# Designing a minibinder against an AAA domain-containing protein

This site on an AAA domain-containing protein from Gammaproteobacteria posed a mixed chemical problem: a strand with backbone groups available for hydrogen bonding lay beside a greasy patch of tryptophan and leucines, bordered by polar and charged residues. All structures and effects described here were predicted, and none came from binding measurements.

Target sequence: MRVWAVANQKGGVGKTTSSIALAGLLAEAGKRVVVVDLDPHGSMTSYFGYDPDSLEHSSYDLFLHKGNVPQDLPGQLLLGTSHERISLLPSSTALATLERQSPGQSGLGLVIAKSLAQLWQDFDYAVIDSPRCSGC

Starting binder, 89 residues: PRYSFRSLLIAFLRMLINALDNDDDDDGVGFLVVVVSDDDDDDDDDDDDKETKLRIFESMFEFIVSQVDDEKAEKLKAAFEKFKEKYFP

Co-folded model of the target and the binder:
């Protein structure tokens, strides 16, 4: 599995558009794609028809175990999309509180790496829609 | 001005996939960061904006190239020159 993370440098709406386009292009090429929405705004999650304010379970759940991702949790969080080769690991607005609950906690990337390691055989690509960098 | 930023972005991403996906051996390069620096979706598409759009894609490209080995970097550079010739003649 290859992992492509999409980030923005300033204010851009192009981050989520790029993430969606990349996933669509890979799926058209016959690849199995997991899209991971880590942005608390949930623009990718909303694009696929889910409400990031009302989901009980989301990518936020991966960060609640002190860096230890429970076995099978990433697979249980997956939602279907309108494209049979694209699965969604949705965001929630609760992600905005992550820095407040554990300010300065490192290893957020390690949580995602461990989560994707559990999905390694199920997908050819992971496309990560990273949090926006406001005010950077 | 016949190309919107979104259509250029799709073409750029397709170039990346075509240059990077045909590698049978994932030599530890399982991770790539794409940084998008588009500020705004203004309708300012005159000739001056072409140079601004090109600089955005050059910046994105330089960051991508810094993350790959020399063999992939050469493939990407050749593909990006073709992209520039087609969309920014």
């Amino acid at each position: 599995m290859r992992v492509w993370a999409v980030a923005n440098q300033k204010g851009g709406v192009g981050k989520t558009t790029s993430s969606i386009a990349l996933a669509g292009l890979l799926a058209e090429a016959g690849k199995r794609v997991v899209v991971v929405d880590l942005d608390p705004h949930g623009s990718m999650t909303s694009y696929f028809g889910y409400d990031p304010d009302s989901l009980e379970h989301s990518s936020y759940d991966l960060f609640l175990h002190k860096g230890n991702v429970p076995q099978d949790l990433p697979g249980q969080l997956l939602l279907g999309t309108s494209h049979e080769r694209i699965s969604l690991l949705p965001s929630s607005t609760a992600l905005a509180t992550l820095e407040r609950q554990s300010p300065g906690q490192s290893g957020l990337g390690l949580v995602i790496a461990k989560s994707l390691a559990q999905l390694w055989q199920d997908f050819d690509y992971a496309v990560i829609d990273s949090p926006r960098c406001s005010g950077c | 001005p016949r190309y919107s930023f979104r259509s250029l972005l799709i073409a750029f991403l397709r170039m990346l996939i075509n240059a990077l996906d045909n590698d049978d051996d994932d030599d530890g390069v399982g991770f790539l960061v794409v940084v998008v620096s588009d500020d705004d979706d203004d309708d300012d598409d005159d000739d001056d904006d072409k140079e601004t759009k090109l600089r955005i894609f050059e910046s994105m490209f330089e960051f991508i190239v810094s993350q790959v080995d020399d063999e992939k970097a050469e493939k990407l550079k050749a593909a990006f020159e073709k992209f520039k010739e087609k969309y920014f003649p």

The binder's first helix laid Ile10, Leu13, Leu16, Ile17 and Leu20 across the greasy patch, while binder residues 30 to 36 ran along the target strand. A script chose the changes, applying each round to the best design so far.

Round 1. Following L13M, predicted binding was greatly reduced. Leu13, in the binder's first helix, had rested against target Ser18 and Leu22, and the variant could not be placed reliably. Methionine is also hydrophobic, so leucine's compact, branched shape probably mattered.

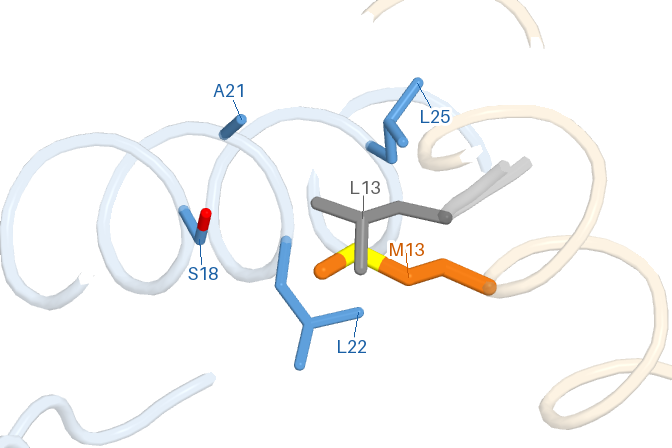
L13M near target Ser18, Ala21, Leu22 and Leu25, with the old side chain gray, the new one orange and target residues blue. Only one of the repeated predictions is pictured each time, with dashes for its possible hydrogen bonds; the text follows the consensus of the predictions, so the two can differ.

Round 2. As a variant of the best design so far, I17L with D39E was a weaker predicted binder. Binder Ile17 had nestled among target Trp4, Leu22, Leu25 and Leu26, whereas loop residue Asp39 had no steady partner. No dependable pose emerged. Altered packing at position 17 seemed the likelier cause, although neither change was tested alone.

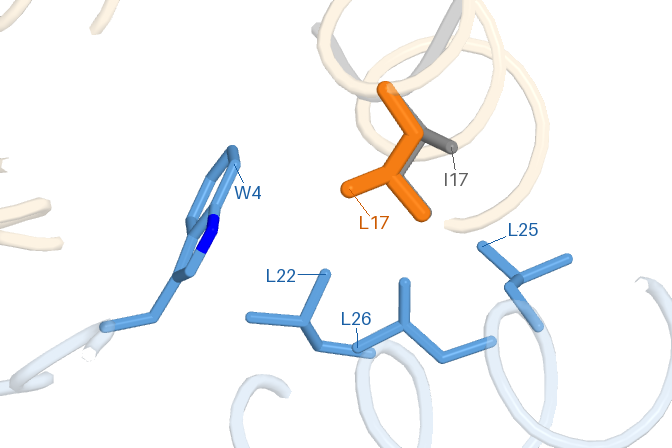
I17L beside target Trp4, Leu22, Leu25 and Leu26.

Round 3. What D23W with F31V did to modelled binding was reduce it. Phe31 on the binder strand had covered target Val3 and Ala5, and loop residue Asp23 had grazed target Arg2. Valine may have covered too little, or tryptophan may have crowded the loop; the uncertain pose left this open.

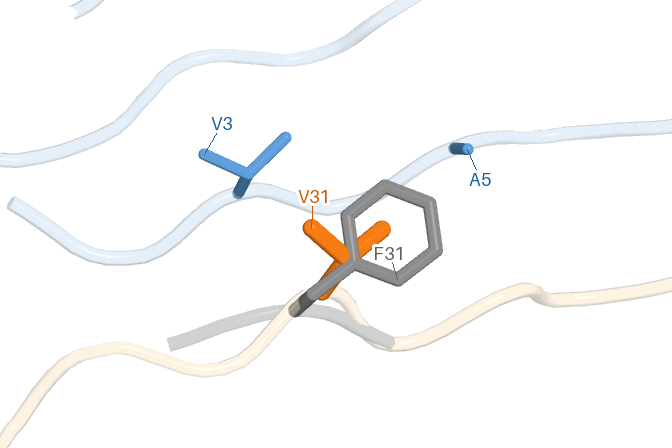
F31V beside target Val3 and Ala5.

Round 4. The D23E form was predicted to grip the target about as tightly as the best design so far. Glutamate preserved the loop's charge but lost the glancing contact with target Arg2, and binder Phe31 slipped off target Ala5. Neither loss appeared costly, and the change was not kept.

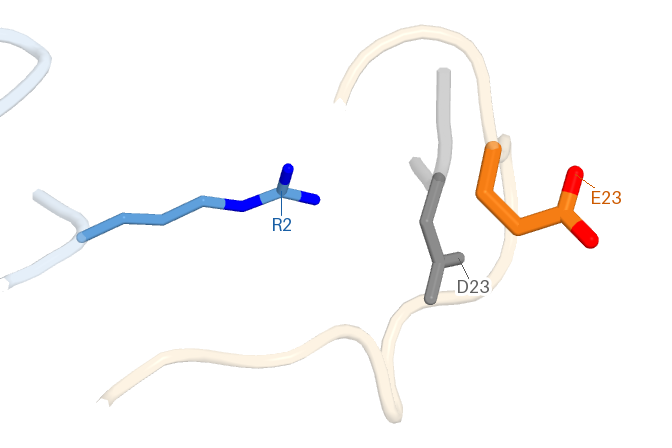
D23E near target Arg2.

Round 5. Following L16I and L20P, computed binding fell sharply. Both binder leucines had touched target Trp4, and Leu20 also made a backbone hydrogen bond to target Arg2. The variant had no well-defined placement. Proline disrupts helices and isoleucine suits them less than leucine does, so either could have contributed.

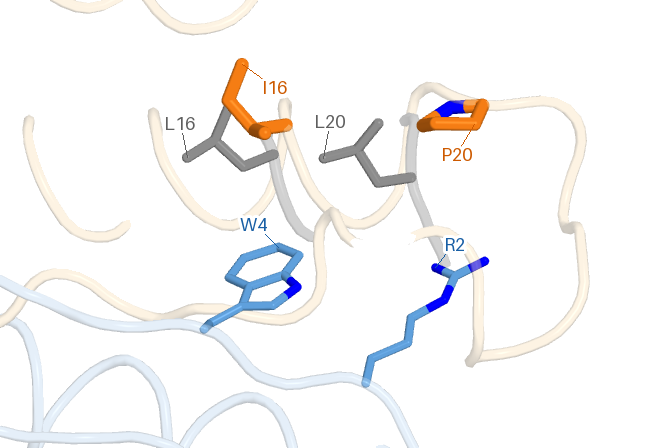
L16I and L20P, overlaid on the earlier pose, with target Arg2 and Trp4.

Round 6. L16V made a weaker predicted binder than the best design so far, with no trustworthy pose. Binder Leu16 had leaned on target Trp4. Valine is shorter and, like isoleucine, branches next to the backbone, so a less stable helix was a plausible explanation.

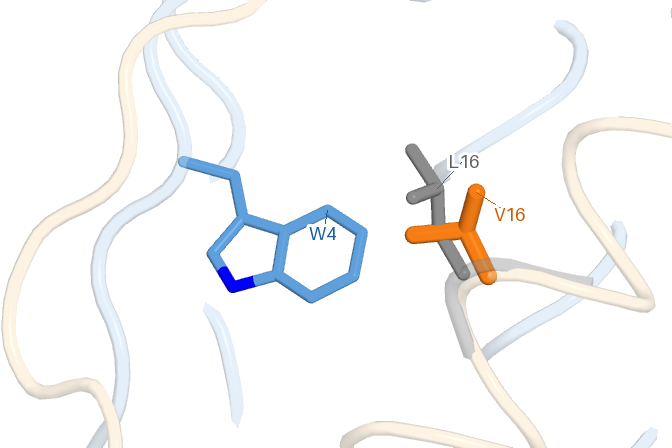
L16V beside target Trp4.

Round 7. The effect of I17M with D21E was to reduce predicted binding. Binder Ile17 had sat amid the greasy patch, while loop residue Asp21 formed a salt bridge with target Lys31 and both hydrogen-bonded to and rested on target Tyr125. The new geometry was uncertain, but both changes preserved chemical character, suggesting that shape or reach mattered at one position or both.

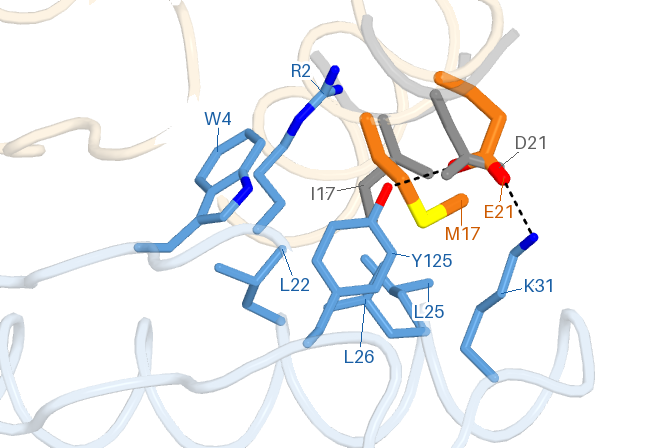
I17M and D21E with target Trp4, Leu22, Leu25, Leu26, Lys31 and Tyr125.

Round 8. The form carrying G30E and V35Y was expected to hold the target less tightly. Binder Gly30 had paired with the backbone of target Val3, and Val35, toward the strand's other end, had touched target Asn8 and Gln9. Added bulk or charge may have disturbed the pairing, though there was no reliable pose to show it.

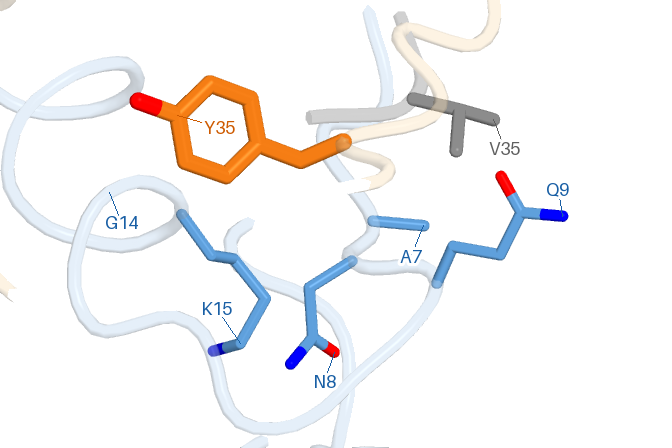
V35Y, overlaid on the earlier pose, near target Ala7, Asn8 and Gln9.

Round 9. Following L13Q and I17R, modelled binding was much weaker, and the binder's position was unresolved. Both original helix residues had contacted target Leu22 and its neighbours. Burying an amide and a positive charge against that largely nonpolar surface was probably costly.

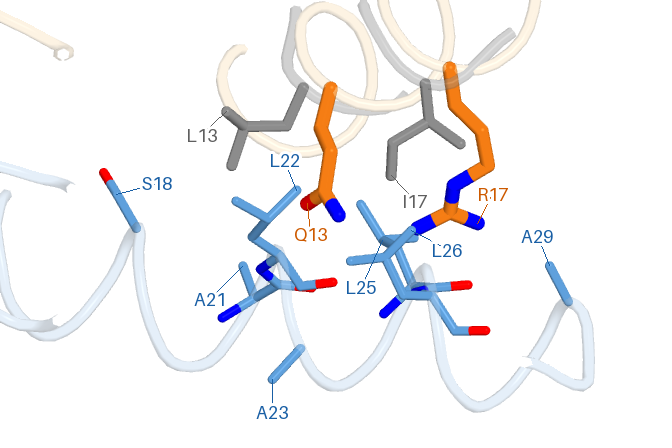
L13Q and I17R, overlaid on the earlier pose, with target Ser18, Leu22, Leu25 and Leu26.

Round 10. As a single change, L20A gave a far weaker predicted binder that could not be positioned with confidence. Alanine suits helices and could in principle keep the backbone hydrogen bond to target Arg2. The result therefore pointed to the leucine side chain's packing against target Trp4.

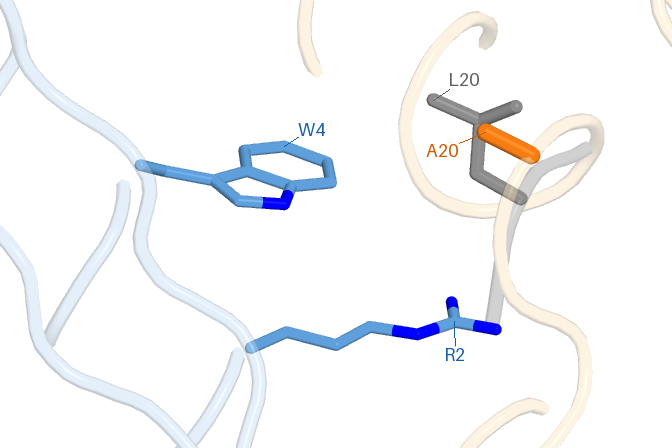
L20A, overlaid on the earlier pose, beside target Arg2 and Trp4.

Round 11. What L32P with V35L did to computed binding was reduce it greatly, leaving no credible pose. On the binder strand, Leu32 had shared backbone hydrogen bonds with target Val3 and Ala5 and touched Trp4, while Val35 met target Asn8 and Gln9. Proline lacks a backbone NH and probably broke the pairing, although V35L could have contributed. The starting design remained the best design so far.

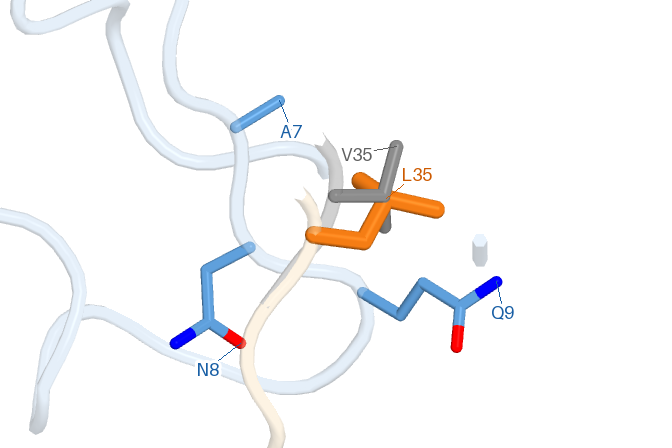
V35L near target Ala7, Asn8 and Gln9.

Round 12. The L9K form was predicted to grip the target far more tightly. In the binder's first helix, Leu9 had merely rested on target Ser18, whereas lysine hydrogen-bonded to both Thr17 and Ser18. A polar donor apparently suited these hydroxyl-bearing residues better. Elsewhere, binder Arg14 gained a salt bridge with target Glu28, and binder Val36 lost contact with target Gly14. L9K was carried forward.

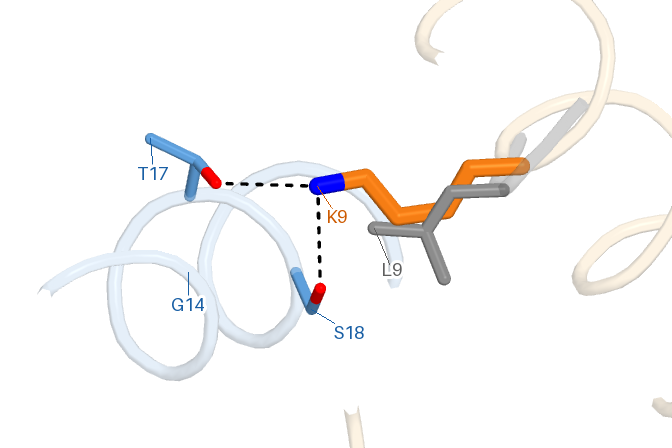
L9K beside target Gly14, Thr17 and Ser18.

Round 13. Following L20F and S37L, predicted binding was essentially unaltered. Binder Phe20 kept the Trp4 contact and the backbone hydrogen bond to target Arg2, and added packing against that arginine. Loop residue 37 traded a brush with target Gly14 for packing on Gln9. These gains may have been offset as binder Asp21 lost target Tyr125 and binder Val36 lost target Lys15. Neither change was kept.

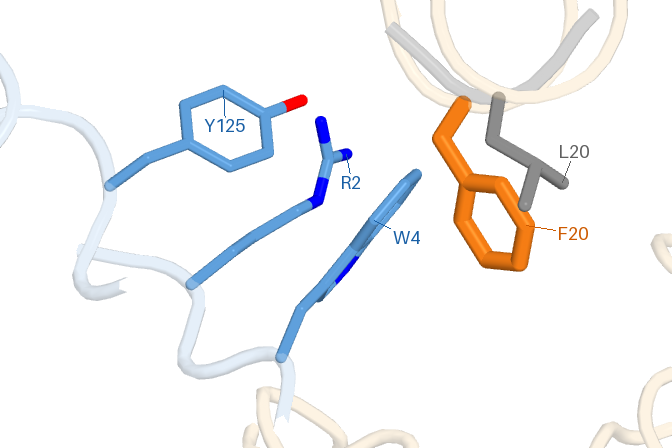
L20F with target Arg2, Trp4 and Tyr125.

Round 14. G30Q with D41N gave an about equally effective predicted binder. Binder Gln30 retained the backbone pairing with target Val3, so glycine seemed unnecessary there. Loop residue 41 lost its hydrogen bond to target Thr17, and binder Leu16 came off target Trp4, with no evident net cost. The pair was not adopted.

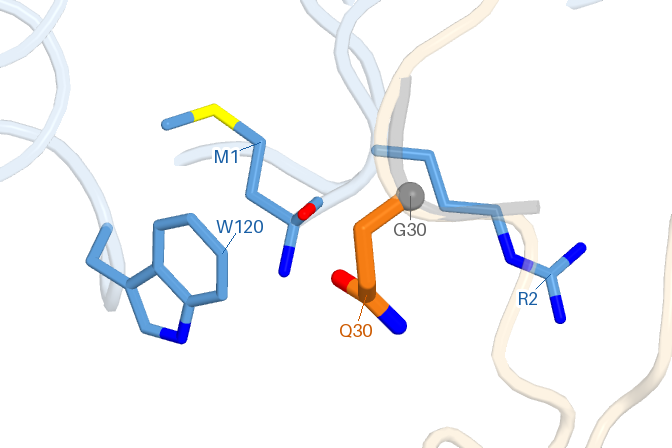
G30Q near target Met1, Arg2 and Trp120.

Round 15. The effect of V34I with D40E was to improve modelled binding. Ile34 on the binder strand kept the backbone hydrogen bonds to target Ala5 and Ala7, while loop residue 40 went from skimming target Gly14 to skimming Val13 and Thr17. Binder Lys9 gained packing against target Ser18, and binder Leu16 left target Trp4. These shifts did not clearly explain the gain or identify its source. Both changes were carried forward.

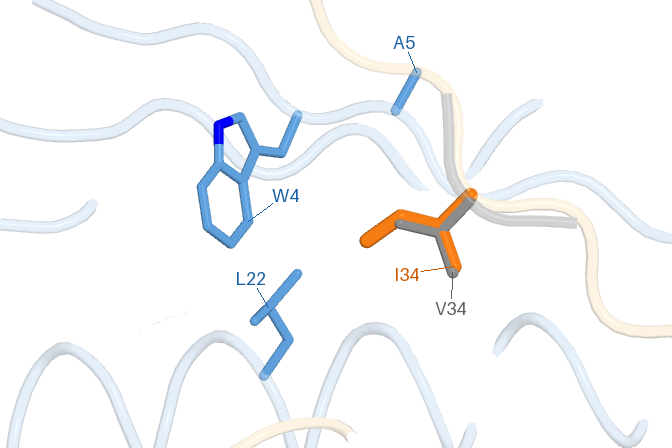
V34I beside target Trp4, Ala5 and Leu22.

Round 16. The K53R form was expected to hold the target about as tightly as the best design so far. This position in the binder's second helix made no lasting target contact as either lysine or arginine, and the change was not kept.

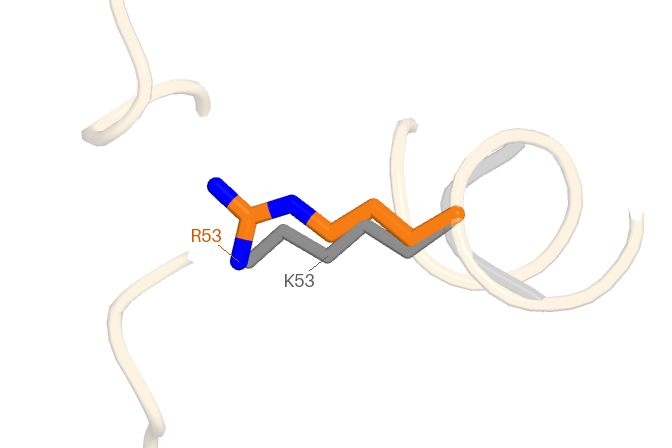
K53R, with no target residue close enough to be drawn.

## The final design

The best design overall came from round 15 and carried L9K, V34I and D40E. It was predicted to bind far better than the start, with a confidently modelled interface.

Final sequence: PRYSFRSLKIAFLRMLINALDNDDDDDGVGFLVIVVSDDEDDDDDDDDDKETKLRIFESMFEFIVSQVDDEKAEKLKAAFEKFKEKYFP

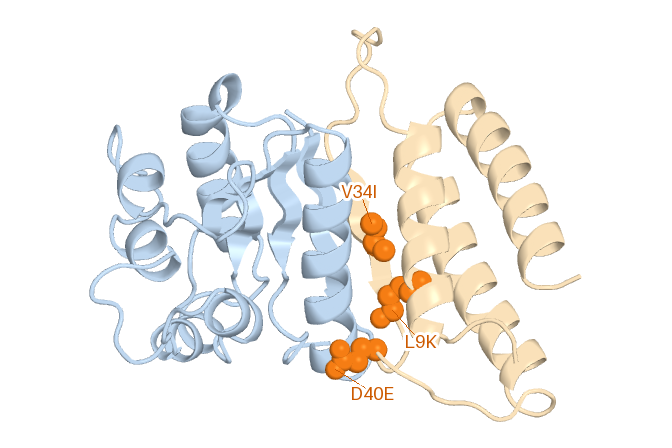
The final complex, with the target pale blue, the binder pale orange and the side chains changed by L9K, V34I and D40E as orange spheres.

## What this target wanted from a binder

The predictions favored a helix with a hydrophobic centre and polar edges. Binder Ile10, Leu13, Ile17 and Leu20 covered target Trp4, Leu22, Leu25 and Leu26, and position 20 appeared to need a large nonpolar side chain. Around them, binder Lys9 hydrogen-bonded to target Ser18, binder Arg14 paired with target Glu28, and binder Asp21 engaged target Arg2, Lys31 and Tyr125.

They also favored an intact strand, with binder Leu32, Ile34 and Val36 pairing along the target backbone from Val3 to Gln9, and binder Phe31 and Val35 adding nonpolar packing. They argued against methionine at binder position 13, valine at 16 and alanine at 20. On the less direct evidence of paired changes, they also disfavored reshaping Ile17, placing polar groups on the greasy patch, and putting proline in the contacting helix or strand.